Interviewer: The target, a colicin immunity domain-containing protein from Gammaproteobacteria, is: MSVLLLRFAKSFAVGRLSAVVFSEAYIELWKIARDKGLLFADAPVLSECLSSIFCAADMYCGDDELREEYEFNDEQLRSEVFRVLQVVESN

The starting nanobody is: EVQLVESGGGQVETGGSLRLSCQASGSISSLDFMAWFRQRPGKEREFVATIIIRDGSTTYGSSVKGRFTISRDNAKSTVYLQMNSLKPEDTAVYYCYAYSDDFSSWGQGTQVTVSS

Structure prediction before any mutation:
């Protein structure tokens, strides 16, 4: 599960996936991993990365008219996911 | 890379049922997950359901949970979406989606129309 989540996030970060497809699918896949207890088996840096991406995906809103100030648009989400993935790569 | 073809869409009355099929051009056993998305008129594409191919784990969007069931038949390289208790709000084009490591694939979609 954790490797799948990481690969899926990398695919989004490099532009292979739209923000709406990524955000909705990642959230649900992350919940499966959480509910199976798989996230606790990961190294702390990986677990924090995957959870940070979940939080970012949860703050995504694709509707320009309904988006709140604290929510991400497509480009903001992609930049945040890329940033979080760089932290894991550095460690 | 796999190609995906959806079928089983059509018109049905409120409260009715439909089963969508998504047939892959090759084995699905090596895929990471398959999913259904839908696009309602004037709306963005939204998540409906997913199945993790390795272990069969599933999850659903909140608007369809308890009414829709995703399943697979690896021998037929097919994923299904059983849709029960259909509502007019379920009217949409339904898309099959497959993800693996370095690629993803979309079907062309199948129309589902739920009349009052």
């Amino acid at each position: 599960m954790s490797v799948l989540l990481l690969r899926f996030a990398k695919s989004f970060a490099v532009g292979r996936l739209s923000a709406v497809v990524f955000s909705e699918a990642y959230i649900e896949l992350w919940k499966i991993a959480r509910d199976k207890g798989l996230l606790f088996a990961d190294a702390p840096v990986l677990s924090e990365c995957l959870s940070s991406i979940f939080c970012a995906a949860d703050m995504y809103c694709g509707d320009d008219e309904l988006r709140e100030e604290y929510e991400f648009n497509d480009e903001q989400l992609r930049s945040e996911v890329f940033r979080v993935l760089q932290v894991v790569e550095s460690n | 890379e796999v190609q995906l073809v959806e079928s089983g869409g059509g018109q049905v009355e409120t409260g009715g049922s439909l089963r969508l099929s998504c047939q892959a051009s090759g084995s699905i056993s090596s895929l990471d997950f398959m999913a259904w998305f839908r696009q309602r008129p004037g709306k963005e594409r939204e998540f409906v359901a997913t199945i993790i191919i390795r272990d069969g784990s599933t999850t659903y969007g909140s608007s369809v949970k308890g009414r829709f069931t995703i399943s697979r038949d690896n021998a037929k390289s097919t994923v299904y979406l059983q849709m029960n208790s259909l509502k007019p709000e379920d009217t949409a084009v339904y898309y099959c989606y497959a993800y693996s490591d370095d690629f993803s694939s979309w079907g062309q979609g199948t129309q589902v129309t739920v009349s009052s």

Where do they meet?

Designer: On a mostly helical target face, where hydrophobic L4, F8, V21, L29 and I32 lie among charged R7, E24, E28 and K36. Numbering is sequential along each chain, not by an antibody scheme. The structures and binding changes all come from prediction, not measurement.

Interviewer: Predict the consequence of F33Y, in the binder's CDR1.

Designer: Probably far weaker engagement. F33 rests against target F8 and L29, whereas the tyrosine variant has no reliable placement. The added hydroxyl may be hard to accommodate among those nonpolar side chains.

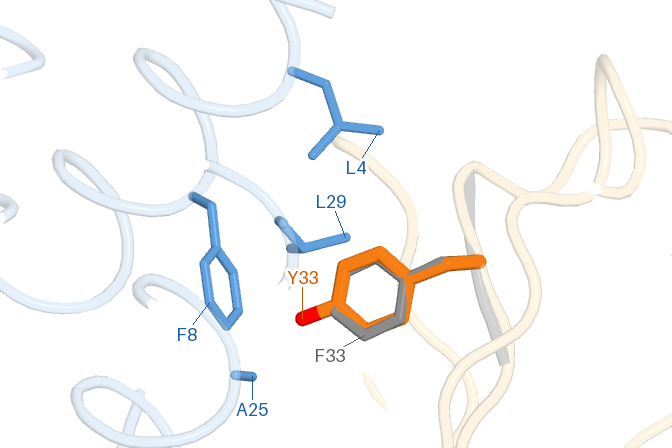
F33Y overlaid on the earlier pose near target F8 and L29, with the old side chain gray, the new one orange and target residues blue. Throughout, dashed lines are the polar contacts of just the one model drawn; the text follows the consensus of the predictions, so the two can differ.

Interviewer: Would F33L/I52M be preferred over the working design?

Designer: No, it is predicted to bind far worse, with no dependable pose. The replacements remove the ring at 33 and alter CDR2's I52, which lies against target L29 and I32. Both stay hydrophobic, so shape may matter, but their effects can't be separated.

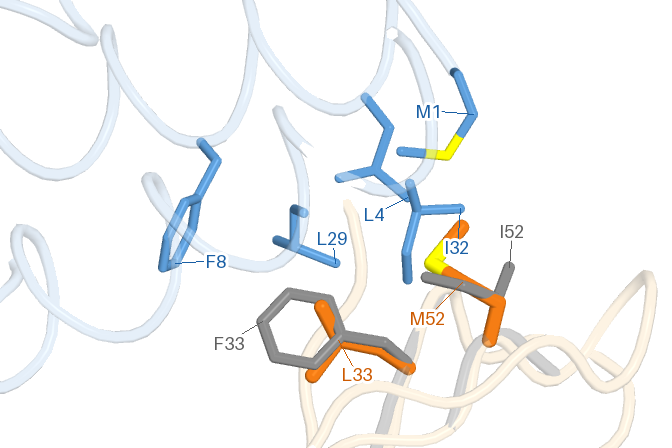
F33L/I52M on the earlier pose, near target F8, L29 and I32.

Interviewer: What would you expect from D32S in CDR1?

Designer: Weaker binding, likely. Serine keeps the contact with target L4 but loses aspartate's salt bridge to R7, a plausible cause. Binder E44 also leaves target G62.

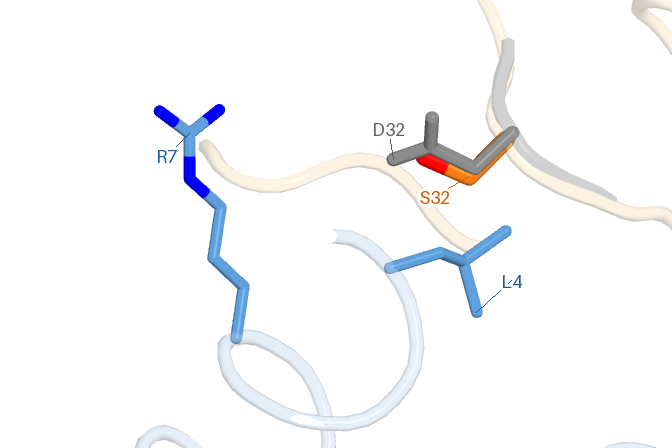
D32S beside target L4 and R7.

Interviewer: Tell me if F33G compromises binding.

Designer: Yes, severely, by the prediction, and the pose becomes uncertain. Glycine has no side chain to cover target F8 and L29.

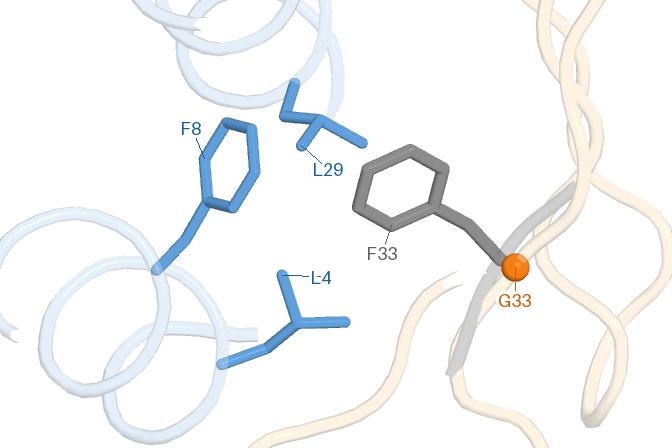
F33G on the earlier pose, near target F8 and L29.

Interviewer: Predict the effect of F33H.

Designer: Probably much weaker engagement, with no trustworthy pose. Histidine offers target F8 and L29 a ring, but a smaller, more polar one. The spot seems to need phenylalanine's size and nonpolar character together.

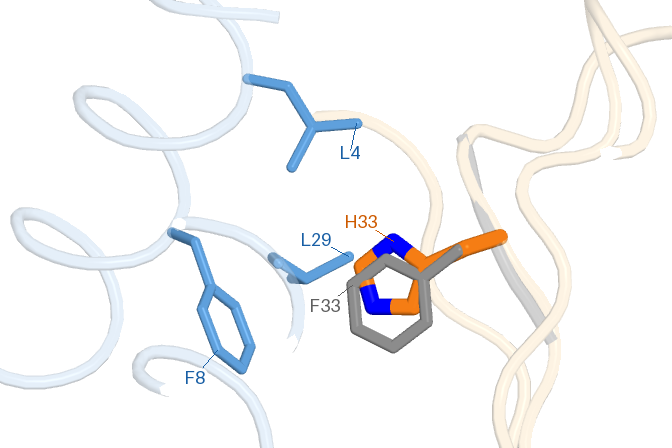
F33H on the earlier pose, near target F8 and L29.

Interviewer: Would R54L, in CDR2, be preferred?

Designer: No, neither version is predicted to bind better. Neither arginine nor leucine touches the target consistently. Binder E44 again leaves target G62, so that contact looks dispensable.

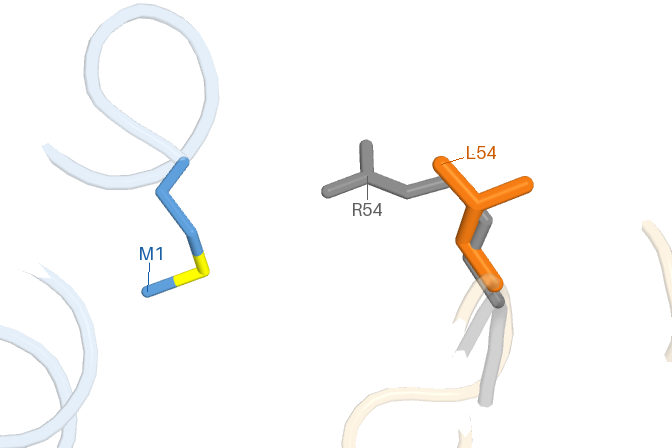
R54L with target M1.

Interviewer: What would you expect from Y97I/D101E in CDR3?

Designer: Expect weaker binding. Y97 lies against target V21, which isoleucine only grazes. E101 keeps the salt bridge to target R7 and adds a backbone hydrogen bond with R16. That makes the lost aromatic packing the likelier cause, though neither replacement appears alone.

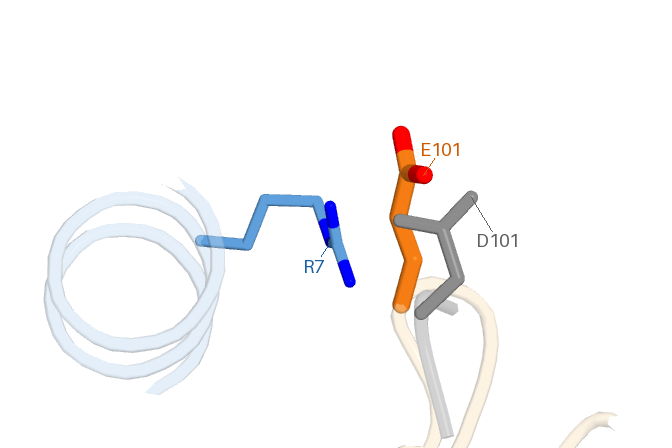
The D101E replacement beside target R7.

Interviewer: Does S104W, also in CDR3, compromise binding?

Designer: Yes, the prediction is weaker. Serine just brushes target L17, while tryptophan settles against R16. Binder Y97 loses target V21, and binder E44 moves from target G62 to V20. The bulky ring may shift the fit.

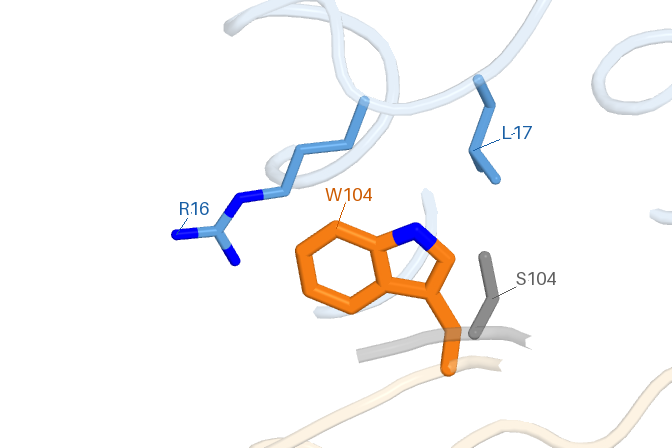
S104W beside target R16 and L17.

Interviewer: Predict the consequence of S57T in CDR2.

Designer: Probably no change. Threonine preserves the hydrogen bond to target K36 and adds packing against I32 and K36, without evident benefit. The starting sequence remains the working design.

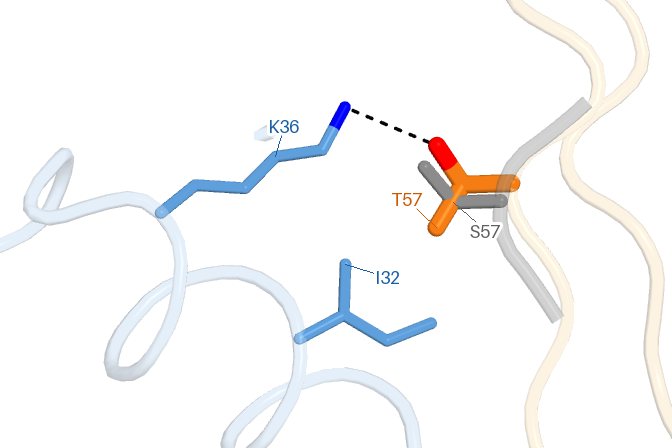
S57T beside target I32 and K36.

Interviewer: Would I52V be preferred?

Designer: Yes, it is predicted to bind better, and becomes the working design. Isoleucine contacts target L29 and I32, whereas valine, one carbon smaller, contacts M1. The smaller residue may let CDR2 seat more comfortably, though the contacts alone don't explain the gain.

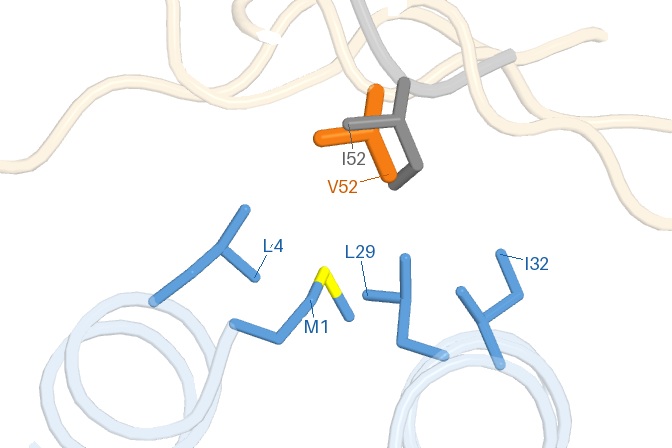
I52V among target M1, L4, L29 and I32.

Interviewer: What would you expect from D102E/S104E in CDR3?

Designer: Stronger binding, probably, and both are carried forward. D102 scarcely reaches R16, in a target loop. The longer glutamate packs against it and makes a salt bridge and a backbone hydrogen bond. E104 now rests on target L17, while binder D101 loses its packing against target R7. Better reach to this loop plausibly helps, but the credit belongs to the pair.

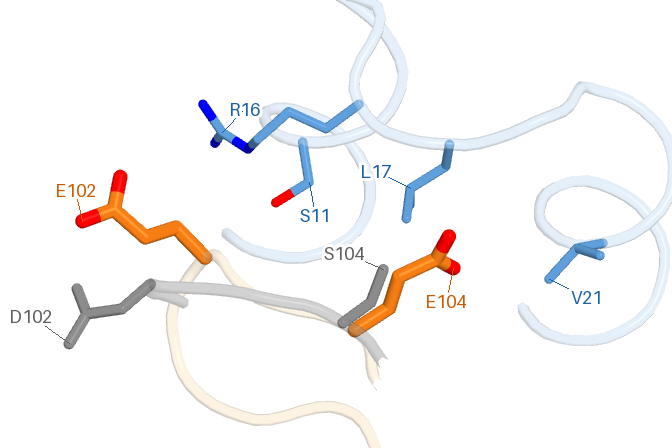
D102E/S104E near target R16 and L17.

Interviewer: Tell me if D32S compromises this new working design.

Designer: Yes, predicted binding falls here too. Target L4 stays in contact and the R7 salt bridge goes, strengthening the case for a negative charge at 32.

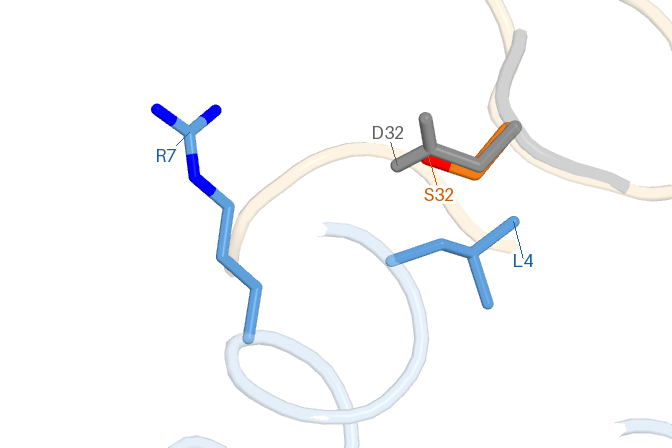
D32S with target L4 and R7.

Interviewer: Predict the effect of L31F/Y99W.

Designer: Probably no change. CDR1 position 31 has no lasting target contact either way. In CDR3, Y99 packs against target F8 and S11 and hydrogen-bonds to S11 and the R7 backbone. Tryptophan trades those bonds for packing across L4, R7 and F8. That may compensate, even though binder F33 loses target L4 and binder E102 loses its salt bridge.

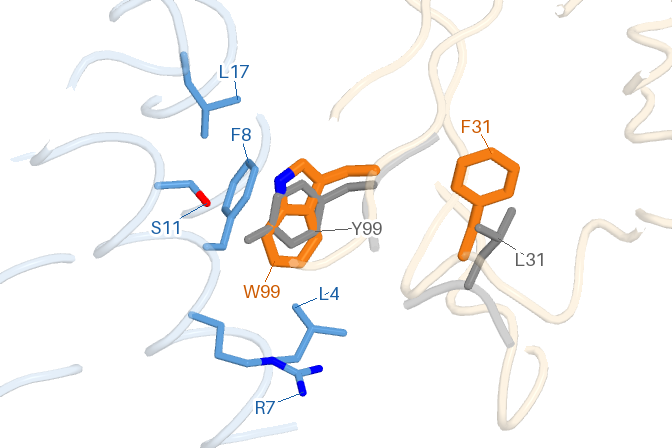
L31F/Y99W with target L4, R7, F8 and S11.

Interviewer: Would D32L be preferred?

Designer: No, the working design is predicted to bind better. Leucine still touches target L4 but cannot pair with R7, and binder E102's bridge to target R16 also goes. Hydrophobic bulk seems no substitute for the charge.

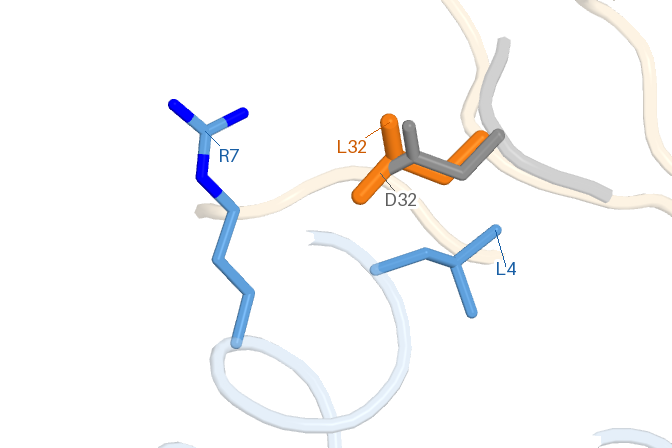
D32L beside target L4 and R7.

Interviewer: What would you expect from D55S/S100T?

Designer: Expect roughly unchanged binding. CDR2 loses both D55's salt bridge and S57's hydrogen bond to target K36, while CDR3 position 100 makes no regular contact either way. E102's salt bridge goes too, but binder D101 gains packing against target R7 and a backbone hydrogen bond with R16. Either those gains compensate or the lost bonds matter little.

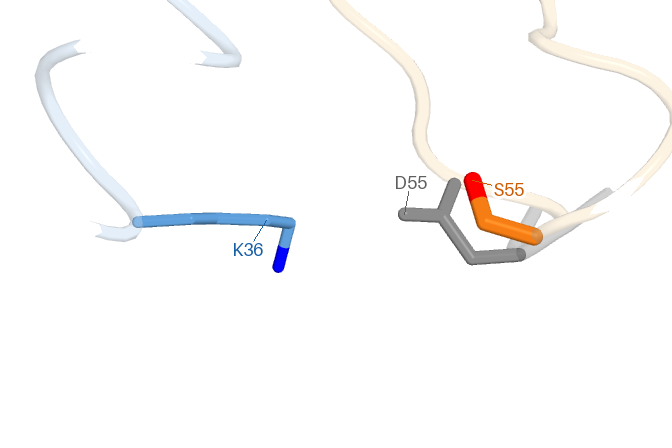
The D55S replacement near target K36.

Interviewer: Tell me if V52E/T58E, in CDR2, compromises binding.

Designer: Yes, the predicted loss is large, and no convincing pose emerges. V52 touches target M1, and T58 only skims I32. Two new negative charges near this hydrophobic patch may be costly, though either could be responsible.

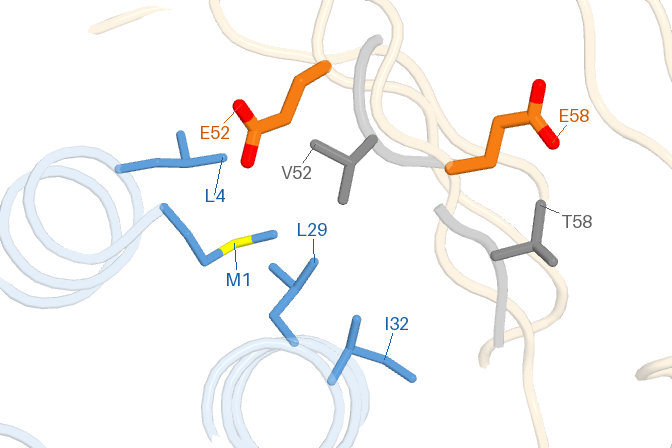
V52E/T58E on the earlier pose, near target M1, L29 and I32.

Interviewer: Predict the consequence of D32L/S57N.

Designer: Probably far weaker engagement. L32 again lacks the bridge to target R7. N57 keeps contact with target I32 but loses the K36 hydrogen bond, and binder D55 loses K36 too. D32L alone costs less, so asparagine seems to add harm. The lost K36 bonds may not explain it, since D55S/S100T tolerates their absence.

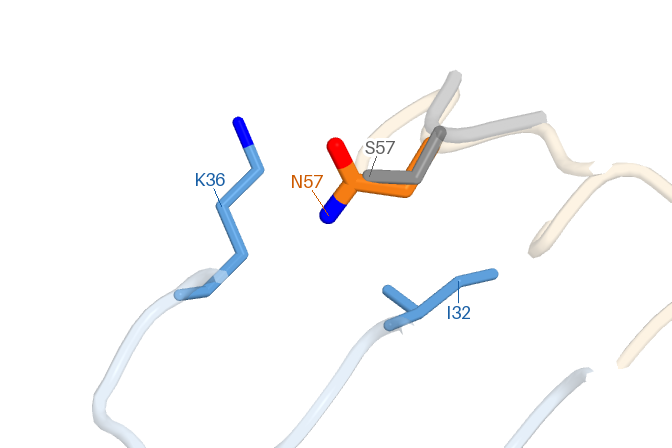
The S57N replacement beside target I32 and K36.

Interviewer: Would F33Y/Y99W be preferred?

Designer: No, the working design is predicted to bind far better. Y33 keeps target F8 and L29 but loses L4. W99 covers target L4, R7, F8 and S11, keeping the hydrogen bond to S11 but not the one to R7. Binder D101 gains packing against target R7, and binder E102 loses its salt bridge. Suspicion falls on F33Y, which is damaging alone in the starting design, while Y99W is tolerated alongside L31F.

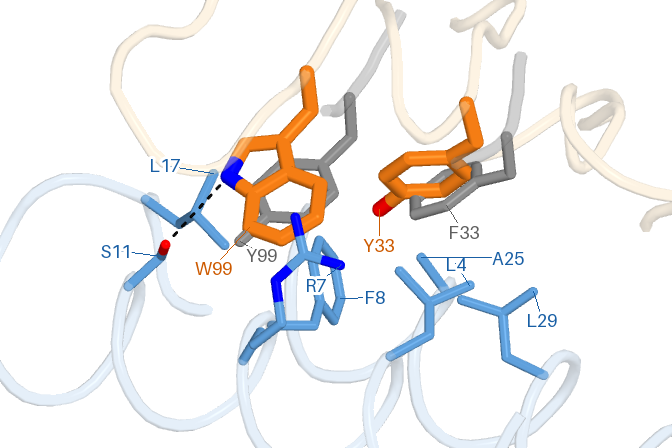
F33Y/Y99W among target L4, R7, F8, S11 and L29.

Interviewer: What would you expect from T50S/Y99I?

Designer: Much weaker binding, likely, with the pose left unresolved. CDR2's T50 makes only glancing contact with target L29, whereas isoleucine at 99 removes both the ring against target F8 and the hydroxyl. That looks the larger disruption, but it isn't isolated.

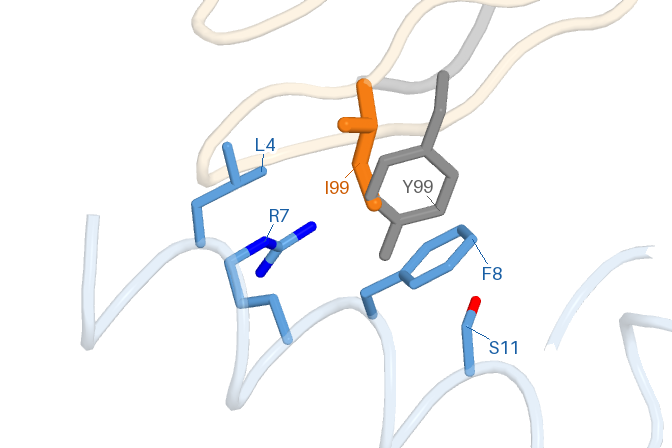
The Y99I replacement on the earlier pose, near target R7, F8 and S11.

Interviewer: Which design is best overall?

Designer: I52V/D102E/S104E, which has a confidently modelled interface and is predicted to bind far better than the start: EVQLVESGGGQVETGGSLRLSCQASGSISSLDFMAWFRQRPGKEREFVATIVIRDGSTTYGSSVKGRFTISRDNAKSTVYLQMNSLKPEDTAVYYCYAYSDEFESWGQGTQVTVSS

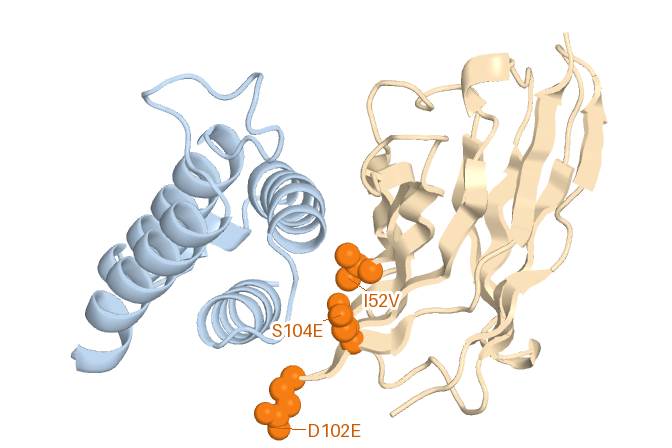
The final complex, with the target pale blue, the binder pale orange and side chains differing from the start as orange spheres.

Interviewer: What does this target want from a binder?

Designer: The predictions favor phenylalanine at 33 against target L4, F8 and L29, and aspartate at 32 opposite target R7. They favor valine over isoleucine at 52, and the glutamate pair at 102 and 104 along target R16 and L17. An aromatic seems to suit 99, tyrosine suits 97 against target V21, and serine or threonine fits 57. Binder F37 and W106 also cover target V21, while binder F47 and T59 meet target E28, though no variant probes those four.

The predictions argue against tyrosine, histidine or glycine at 33, losing the charge at 32, and tryptophan at 104. Leucine at 33, glutamates at 52 and 58, asparagine at 57 and isoleucine at 97 or 99 also look best avoided, although that evidence comes only from paired replacements.